# Reading a minibinder's interface with a phosphotransferase

The target was a phosphotransferase from Actinomycetes.

Target sequence: MPRVLGVGVDGDWAWLHTDALPGLSAVHPRWRASPQVAVPALGAGLRTLHDSLPVHSCPFDWSTASRLAKLAPARRAELGDSPPVDRLVVCHGDACSPNTILDDTGRCCGHVDFGNLGVADRWADLAVATLSLQWNFPDYPGQVRDDEFFAAYGVAPDPARIDYYRRLWQAEDDSSR

Starting binder sequence: MRYEVTYLEQVRLDEEDDIYLFYLEVDVYDDDDNLIDRYYTSVLVRGGDESGTIEFPLDRPLR

Folding the sequences together gives this model.
Amino acid sequence: MPRVLGVGVDGDWAWLHTDALPGLSAVHPRWRASPQVAVPALGAGLRTLHDSLPVHSCPFDWSTASRLAKLAPARRAELGDSPPVDRLVVCHGDACSPNTILDDTGRCCGHVDFGNLGVADRWADLAVATLSLQWNFPDYPGQVRDDEFFAAYGVAPDPARIDYYRRLWQAEDDSSR
Amino acid sequence: MRYEVTYLEQVRLDEEDDIYLFYLEVDVYDDDDNLIDRYYTSVLVRGGDESGTIEFPLDRPLR
């Protein structure tokens, strides 16, 4: 089991020193300068997370039904019918670029901020991850960026599911204001 | 705005793939050093042979 050797802050950044592999957030300037490396790494990293965590033993629920139940009825109605489940995985729950850690070879070695970790359709995570790419890598051409992410993850994009889960995410954000 | 981070604990999520989760407390202070927020976050790490530093931003949950 890795040991914590130190923890601290430098401005708006945290650092955690352990006897595990080193890494930097995908939004660190090193990786913002290399989107052709970071974007595929974000896709592959999320795939590895989804493949590695066992659904059947996960006690946390991030299902569409659970998320909808927390919305006011009018907001829920605006979303329309949820899409059928494609594939249940243990989702990160906030799979944005800042929450993905890349090692010095440009491969994902970890993630941060699992406050919403839970079993859900993988598209719930994919919708958030690709929305975050727009914010964090705006100068990388959007179609190439998204194609490289989805190729590295290993799935063809599903615009309808992406749209639905982004709208659900936004409805939840609006309700927490 | 100024942050302080405290290590709380760690758990093993998956023994086969050496997956560990570290729990951290983040204290947020305003420019007058008043504590204005406290929240918790976590770091998932796959184990390895070398020590190192993981660096990540504190103030961007979606971006």

All structures and binding outcomes here were computed, and none was measured in an experiment.

## The loop at positions 50 and 51 and its flanking strands

The first variant changed the binder's E to G at position 50 and S to T at position 51. E50 had made a backbone hydrogen bond with target L21, and S51 had rested against target D19. Against the starting design, the pair was predicted to win on binding, and it became the current lead. G50 bonded to the backbone of target A20 instead, while T51 stayed on target D19. Glycine's flexibility may have let the loop settle differently, though neither mutation was tried alone.

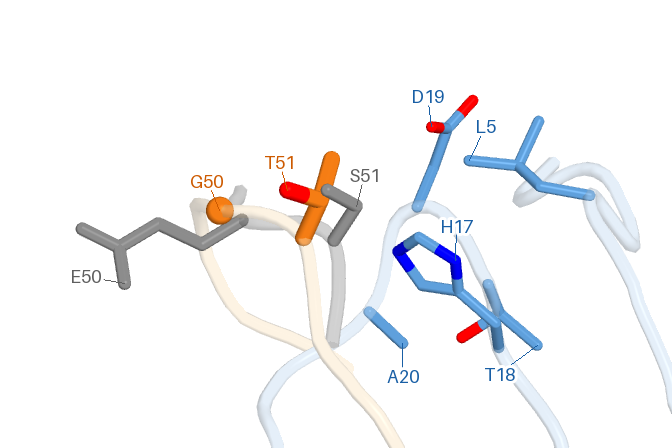
E to G at position 50 and S to T at position 51, with old side chains gray, new ones orange, and target residues including L5, D19 and A20 blue. Dashes in these pictures mark polar contacts in a single prediction; only those that persist from model to model count as bonds in the text.

Next came Y to W at position 39, T to K at position 41 and E to Y at position 55. Y39 had lacked a steady contact, and T41 had grazed target D113. E55 had lain against target W13 and L24, with backbone bonds to target G23 and S25. The modelled interface bound far better, and all three mutations were carried forward. K41 formed a salt bridge with target D113, and Y55 packed against target W15 and L24 with its backbone bonds intact. W39 still had no lasting contact, so charge pairing and aromatic packing were the likelier causes, in unknown proportions.

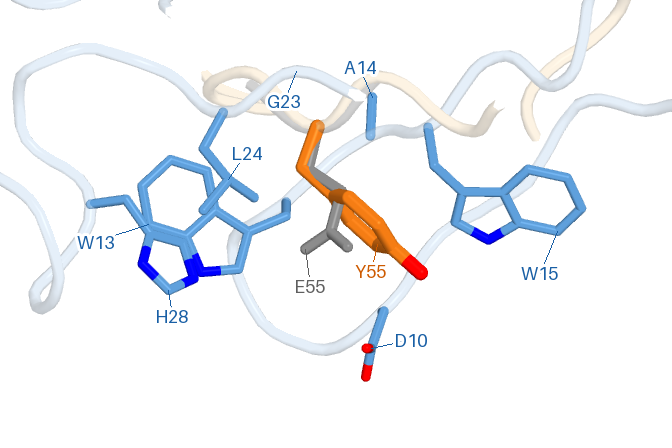
E to Y at position 55, with target residues including W13, W15 and L24.

## Strand 3 and the loop beyond it

L to Q at position 44 replaced a leucine that lay against target H111 and F114 and shared a backbone bond with the former. The mutation was notable for sharply impairing predicted binding. Q44 kept those contacts and added a hydrogen bond to target H111, while binder R46 lost its backbone bond to target C109. A polar amide was probably a poor substitute for leucine against these rings.

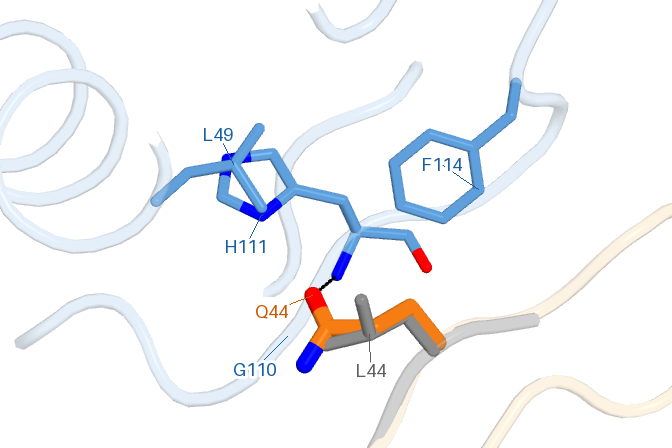
L to Q at position 44, beside target L49, H111 and F114.

L to F at position 44 offered the same target residues, H111 and F114, a larger hydrophobic partner. With it in place, the binder was expected to bind far worse. No reliable bound arrangement emerged, leaving no new contacts to read. Together with the glutamine result, this suggested that the site depended on shape as well as hydrophobicity.

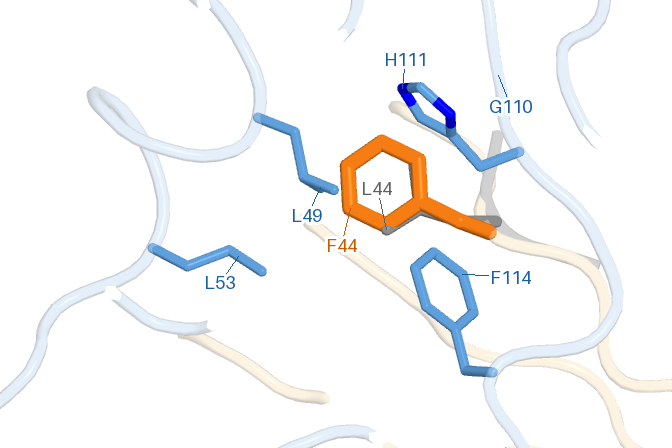
L to F at position 44, with target L49, L53, H111 and F114.

Another variant combined L to F at position 44 with L to K at position 21 and F to N at position 22. Binder L21, like L44, had touched target F114, and F22 had covered target P2, V4, L16 and T18. The combination lost heavily to the current lead on predicted binding. F44 now reached target L49 and L53, and K21 stayed on target F114, but N22 retained only target L16. Uncovering that largely hydrophobic patch may have hurt, although F44 had been costly even alone.

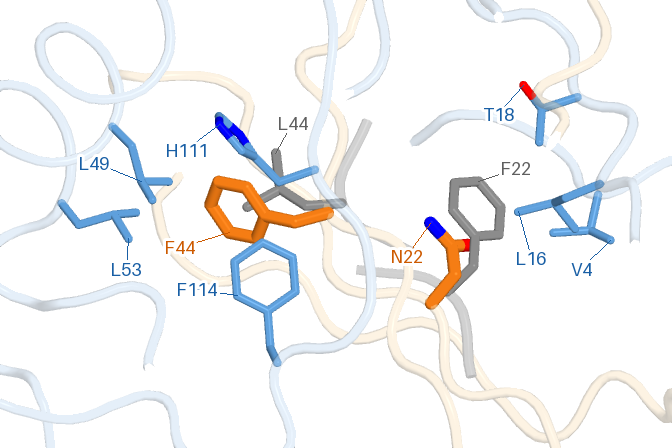
L to F at position 44 and F to N at position 22, with target residues including V4, L16, L49 and F114.

G to A at position 47 added a methyl group to a loop residue with no stable target contact. This variant's interface was predicted to bind better, and it became the current lead. A47 packed against target P2, suggesting that the methyl filled a small space beside the nonpolar proline ring.

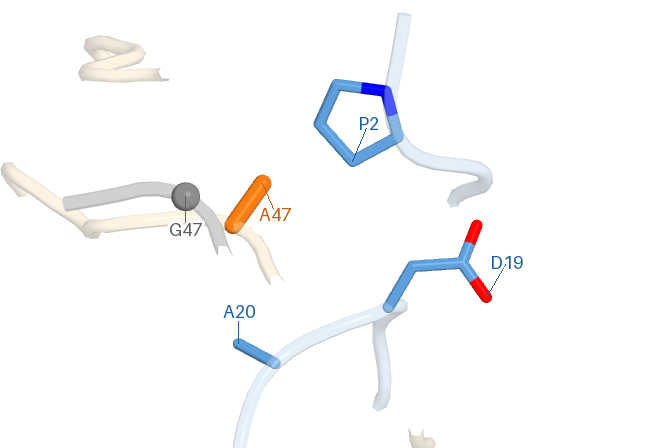
G to A at position 47, near target P2, D19 and A20.

## Strand 4 and contacts from the other strands

K to L at position 41 was paired with F to Y at position 56. K41 had held the salt bridge to target D113, and F56 had packed against target A14, W15 and V112. What stood out was a large drop in predicted binding. The binder could not be placed with confidence. Leucine could not form the salt bridge, and tyrosine may have pushed a hydroxyl into nonpolar surroundings, but the effects could not be separated.

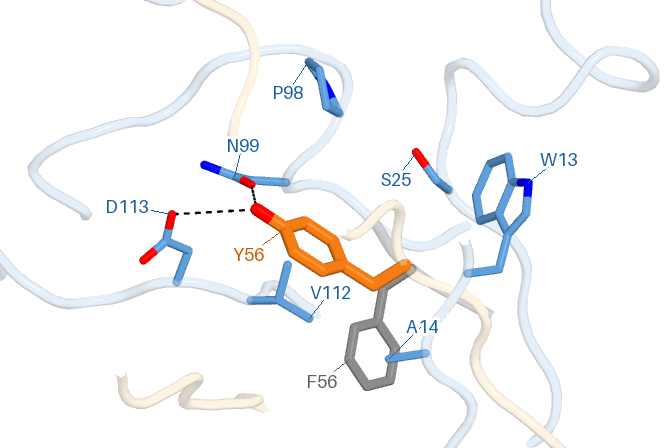
F to Y at position 56, with target residues including A14, V112 and D113.

The next variant carried V to P at position 5 and T to N at position 53. V5 had touched target V7, G8 and V9, while T53 had met target W15 and bonded to the backbone of target G23. With these mutations, the binder was expected to bind far worse. Both positions kept their contacts and N53 added target H17, though binder G48 lost its backbone bond to target D19. Proline lacks a backbone NH and may have strained strand 1, and asparagine generally suits strands less well than threonine.

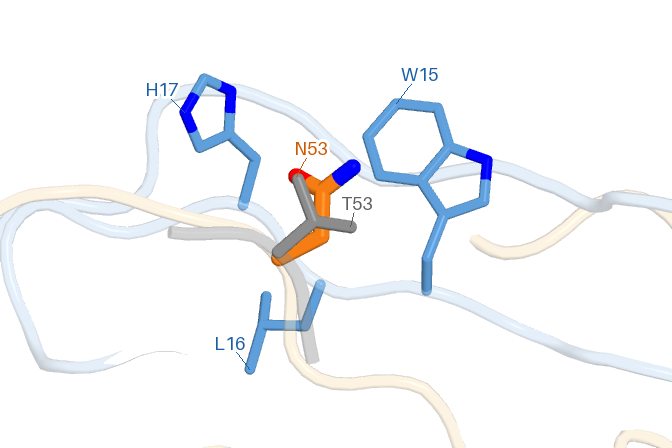
T to N at position 53, beside target W15, L16 and H17.

Y to H at position 55 altered the ring lying against target W15 and L24. Against the current lead, it was predicted to lose on binding. H55 kept the same partners and backbone bonds, so its contacts did not explain the loss. Perhaps the smaller, more polar ring covered the hydrophobic surface less well.

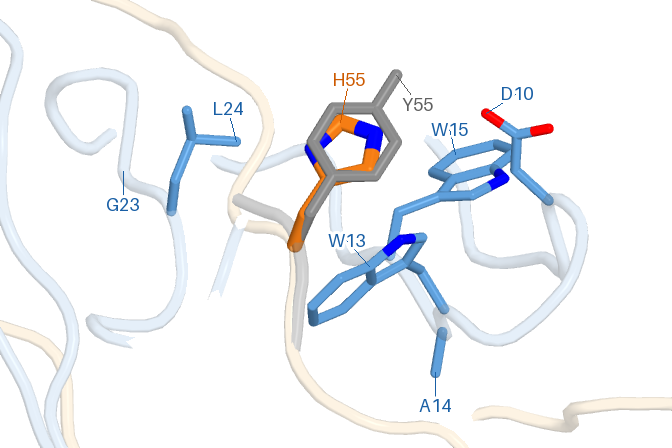
Y to H at position 55, with target residues including W13, W15 and L24.

Y to Q at position 20, F to R at position 22 and V to L at position 43 came together. Y20 had touched target M1 and P2, F22 had covered the patch around target V4 and L16, and V43 had brushed target L16, H111 and V112. The resulting interface was computed to bind far worse. Q20 made no steady contact, while L43 packed against target L16 and V112. R22 left target L16 but gained a hydrogen bond to target T18 and a salt bridge with target D19. These polar gains may not have repaid the lost aromatic packing.

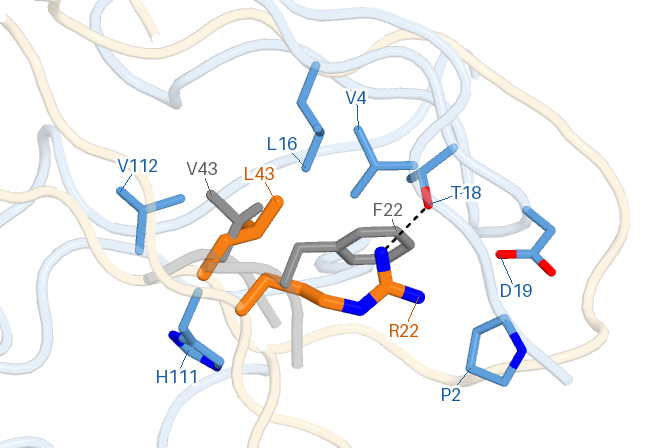
F to R at position 22 and V to L at position 43, with target residues including L16, T18, D19 and V112.

Another variant made F to N at position 56, L to K at position 58 and R to P at position 63. F56 had sat against target A14, W15 and V112, L58 against target V9 and W13, and R63 near the like charge of target R177. The set was noteworthy for greatly weakening predicted binding. It gave no dependable model of the complex. Replacing hydrophobic side chains with polar ones probably outweighed any relief from charge repulsion.

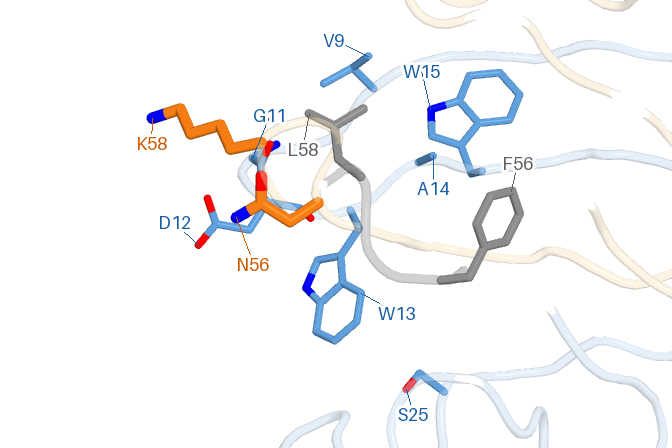
F to N at position 56 and L to K at position 58, laid onto the earlier design's pose near target V9, W13, A14 and W15.

Q to W at position 10 was tried with V to M at position 45 and F to I at position 56. Q10 had touched target M1 and hydrogen-bonded to the backbone of target P2. V45 had skimmed target A20 and C109, and F56 had occupied its site by target W15. So changed, the binder was predicted to bind far worse. Its position on the target was uncertain. Losing the glutamine amide or the phenylalanine ring could have mattered, as could crowding by the larger residues.

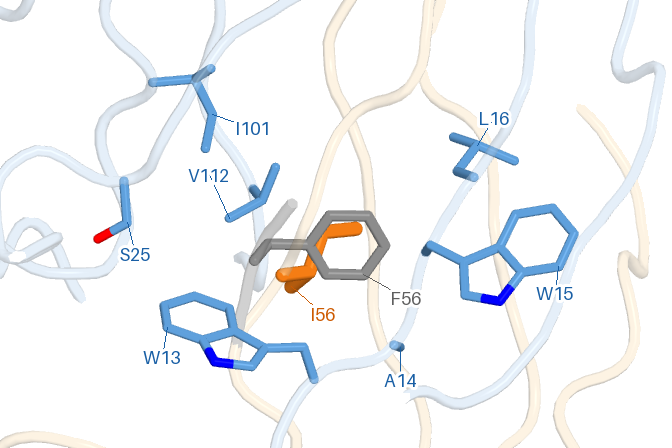
F to I at position 56, with target residues including A14, W15 and V112.

## The binder's tail and strands 3 and 4

P to H at position 61 changed a tail residue that had leaned on target D113. It was predicted to roughly tie with the current lead on binding and was not kept. H61 had no lasting contact, but binder L62 reached target P98 and binder R63 reached target C96. The tail seemed able to trade one modest contact for another.

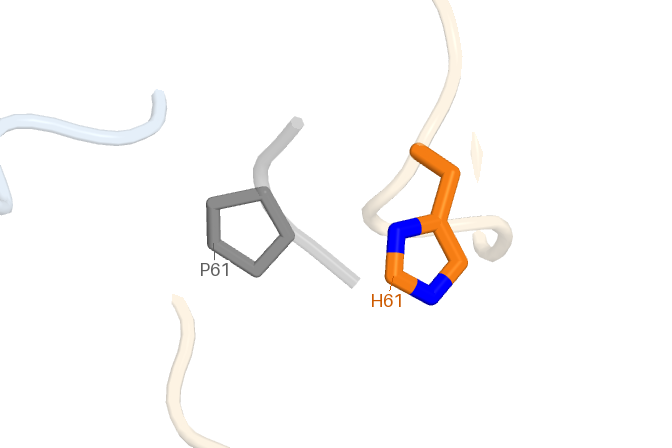
P to H at position 61, with the old binder laid onto the new pose and no target residue close enough to draw.

The next mutations were L to S at position 44, R to H at position 46, G to H at position 50 and T to H at position 53. L44 had packed against target H111 and F114, and R46 had grazed target A20 and C109. G50 had bonded to target A20, and T53 had touched target W15. The modelled interface bound far worse. The histidines added packing against target C109, L21 and H17, respectively, but S44 stopped packing against target H111, and binder A47 and G48 lost their holds on target P2 and D19. Removing L44 was a plausible cause, given the earlier results there.

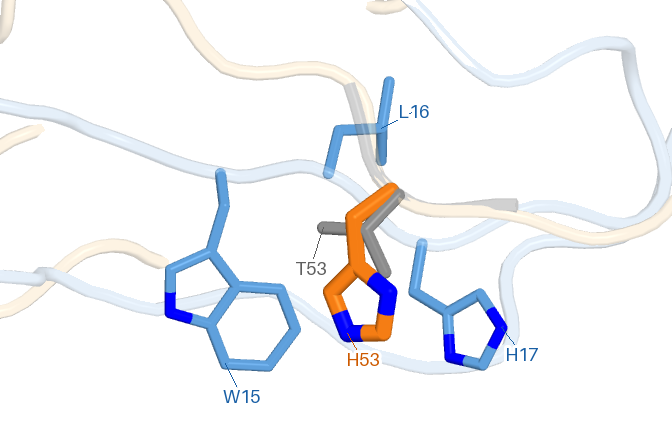
T to H at position 53, beside target W15, L16 and H17.

Another set comprised L to I at position 13, D to N at position 18, S to T at position 42 and T to I at position 53. L13 and D18 had lacked steady contacts, S42 had bonded to the backbone of target D113 and F114, and T53 had rested on target W15. The set was notable for improving predicted binding, and it became the current lead. I13 just reached target L53, N18 made no steady contact, and T42 kept serine's bonds. I53 added target H17, but so had asparagine and histidine in variants that lost. Isoleucine's hydrophobic, strand-favoring side chain may have helped, though no variant isolated it.

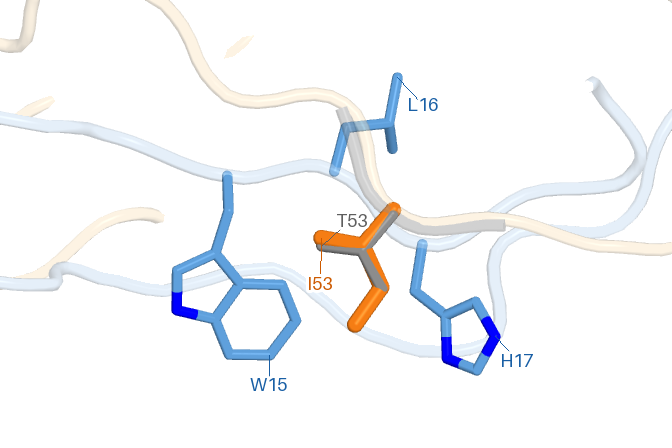
T to I at position 53, beside target W15, L16 and H17.

P to L at position 57 replaced a proline nestled against target W13 and P98. With leucine there, the binder was expected to bind far worse. L57 kept both partners, but binder G48, T51 and R63 lost contacts with target D19, L5 and W169, respectively. Proline's rigidity may have set a backbone shape on which distant contacts depended.

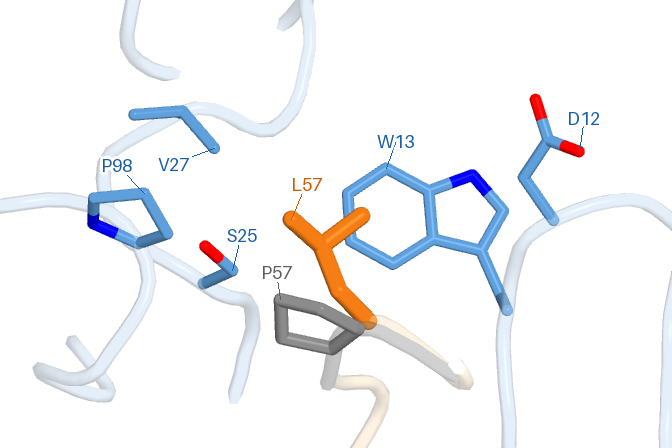
P to L at position 57, with target residues including W13 and P98.

## Around the target's N-terminus

Q to F at position 10 replaced the glutamine that touched target M1 and hydrogen-bonded to the backbone of target P2. Against the current lead, it was predicted to lose by a wide margin. F10 packed against both residues but could not make the hydrogen bond, and binder A47 lost contact with target P2. The site apparently favored a well-placed polar group over extra hydrophobic bulk.

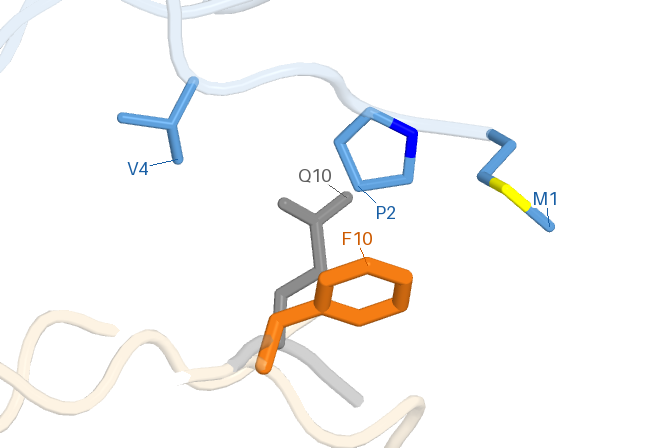
Q to F at position 10, near target M1, P2 and V4.

A further variant carried R to Y at position 12, Y to M at position 20, G to V at position 52 and L to W at position 58. R12 had lacked a steady contact, and Y20 had covered target M1 and P2. G52 had made backbone bonds with target T18 and A20, and L58 had touched target V9, W13 and A14. This interface was predicted to bind far worse. No trustworthy placement was found, so crowding by V52 or W58 remained only a possible explanation.

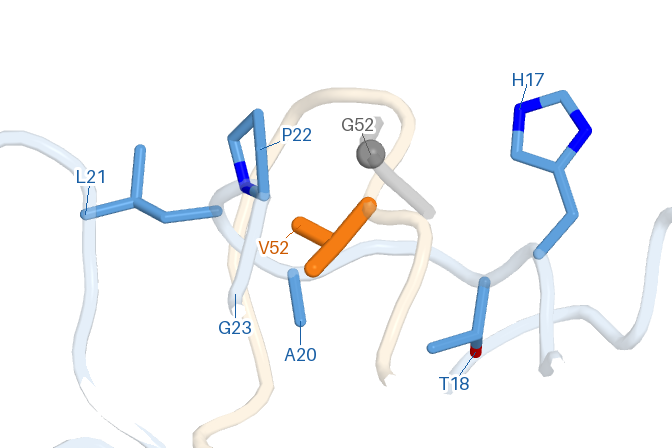
G to V at position 52, laid onto the earlier design's pose near target H17, T18, A20 and G23.

## The whole interface

The best design combined the mutations kept at positions 13, 18, 39, 41, 42, 47, 50, 51, 53 and 55. It was predicted to bind far better than the start, and its interface was modelled with confidence.

Final binder sequence: MRYEVTYLEQVRIDEEDNIYLFYLEVDVYDDDDNLIDRWYKTVLVRAGDGTGIIYFPLDRPLR

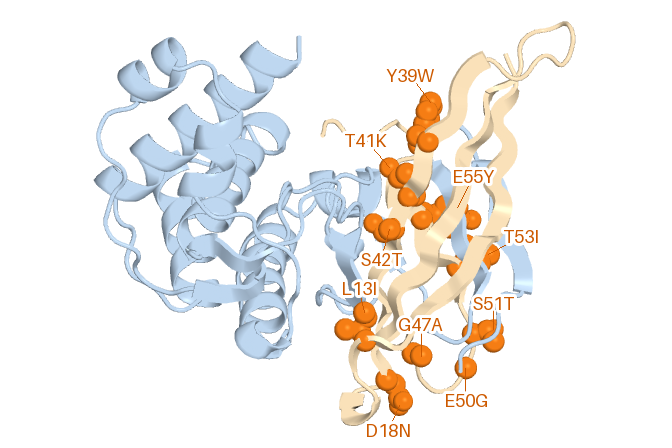
The whole final complex, with the target pale blue, the binder pale orange, and side chains that differ from the start as orange spheres.

The predictions favored a binder whose strands 3 and 4 hydrogen-bonded to the target's backbone, supported by closely fitted hydrophobic side chains. Single mutations gave the clearest evidence. They supported binder L44 against target H111 and F114, A47 against target P2, Y55 against target W15 and L24, and P57 against target W13 and P98. Combined mutations pointed less directly to aromatic rings at binder positions 20, 22 and 56, aliphatic side chains at 53 and 58, and glycines at 50 and 52.

The favored polar residues had specific partners: binder Q10 bonded to the backbone of target P2, and binder K41, never tested alone, paired with target D113. The predictions argued against putting polar residues on the hydrophobic patches, aromatic bulk at position 10 or 44, or leucine in place of P57, and possibly against proline within strand 1. Added contacts were no guarantee of better predicted binding when they came at the expense of these anchors.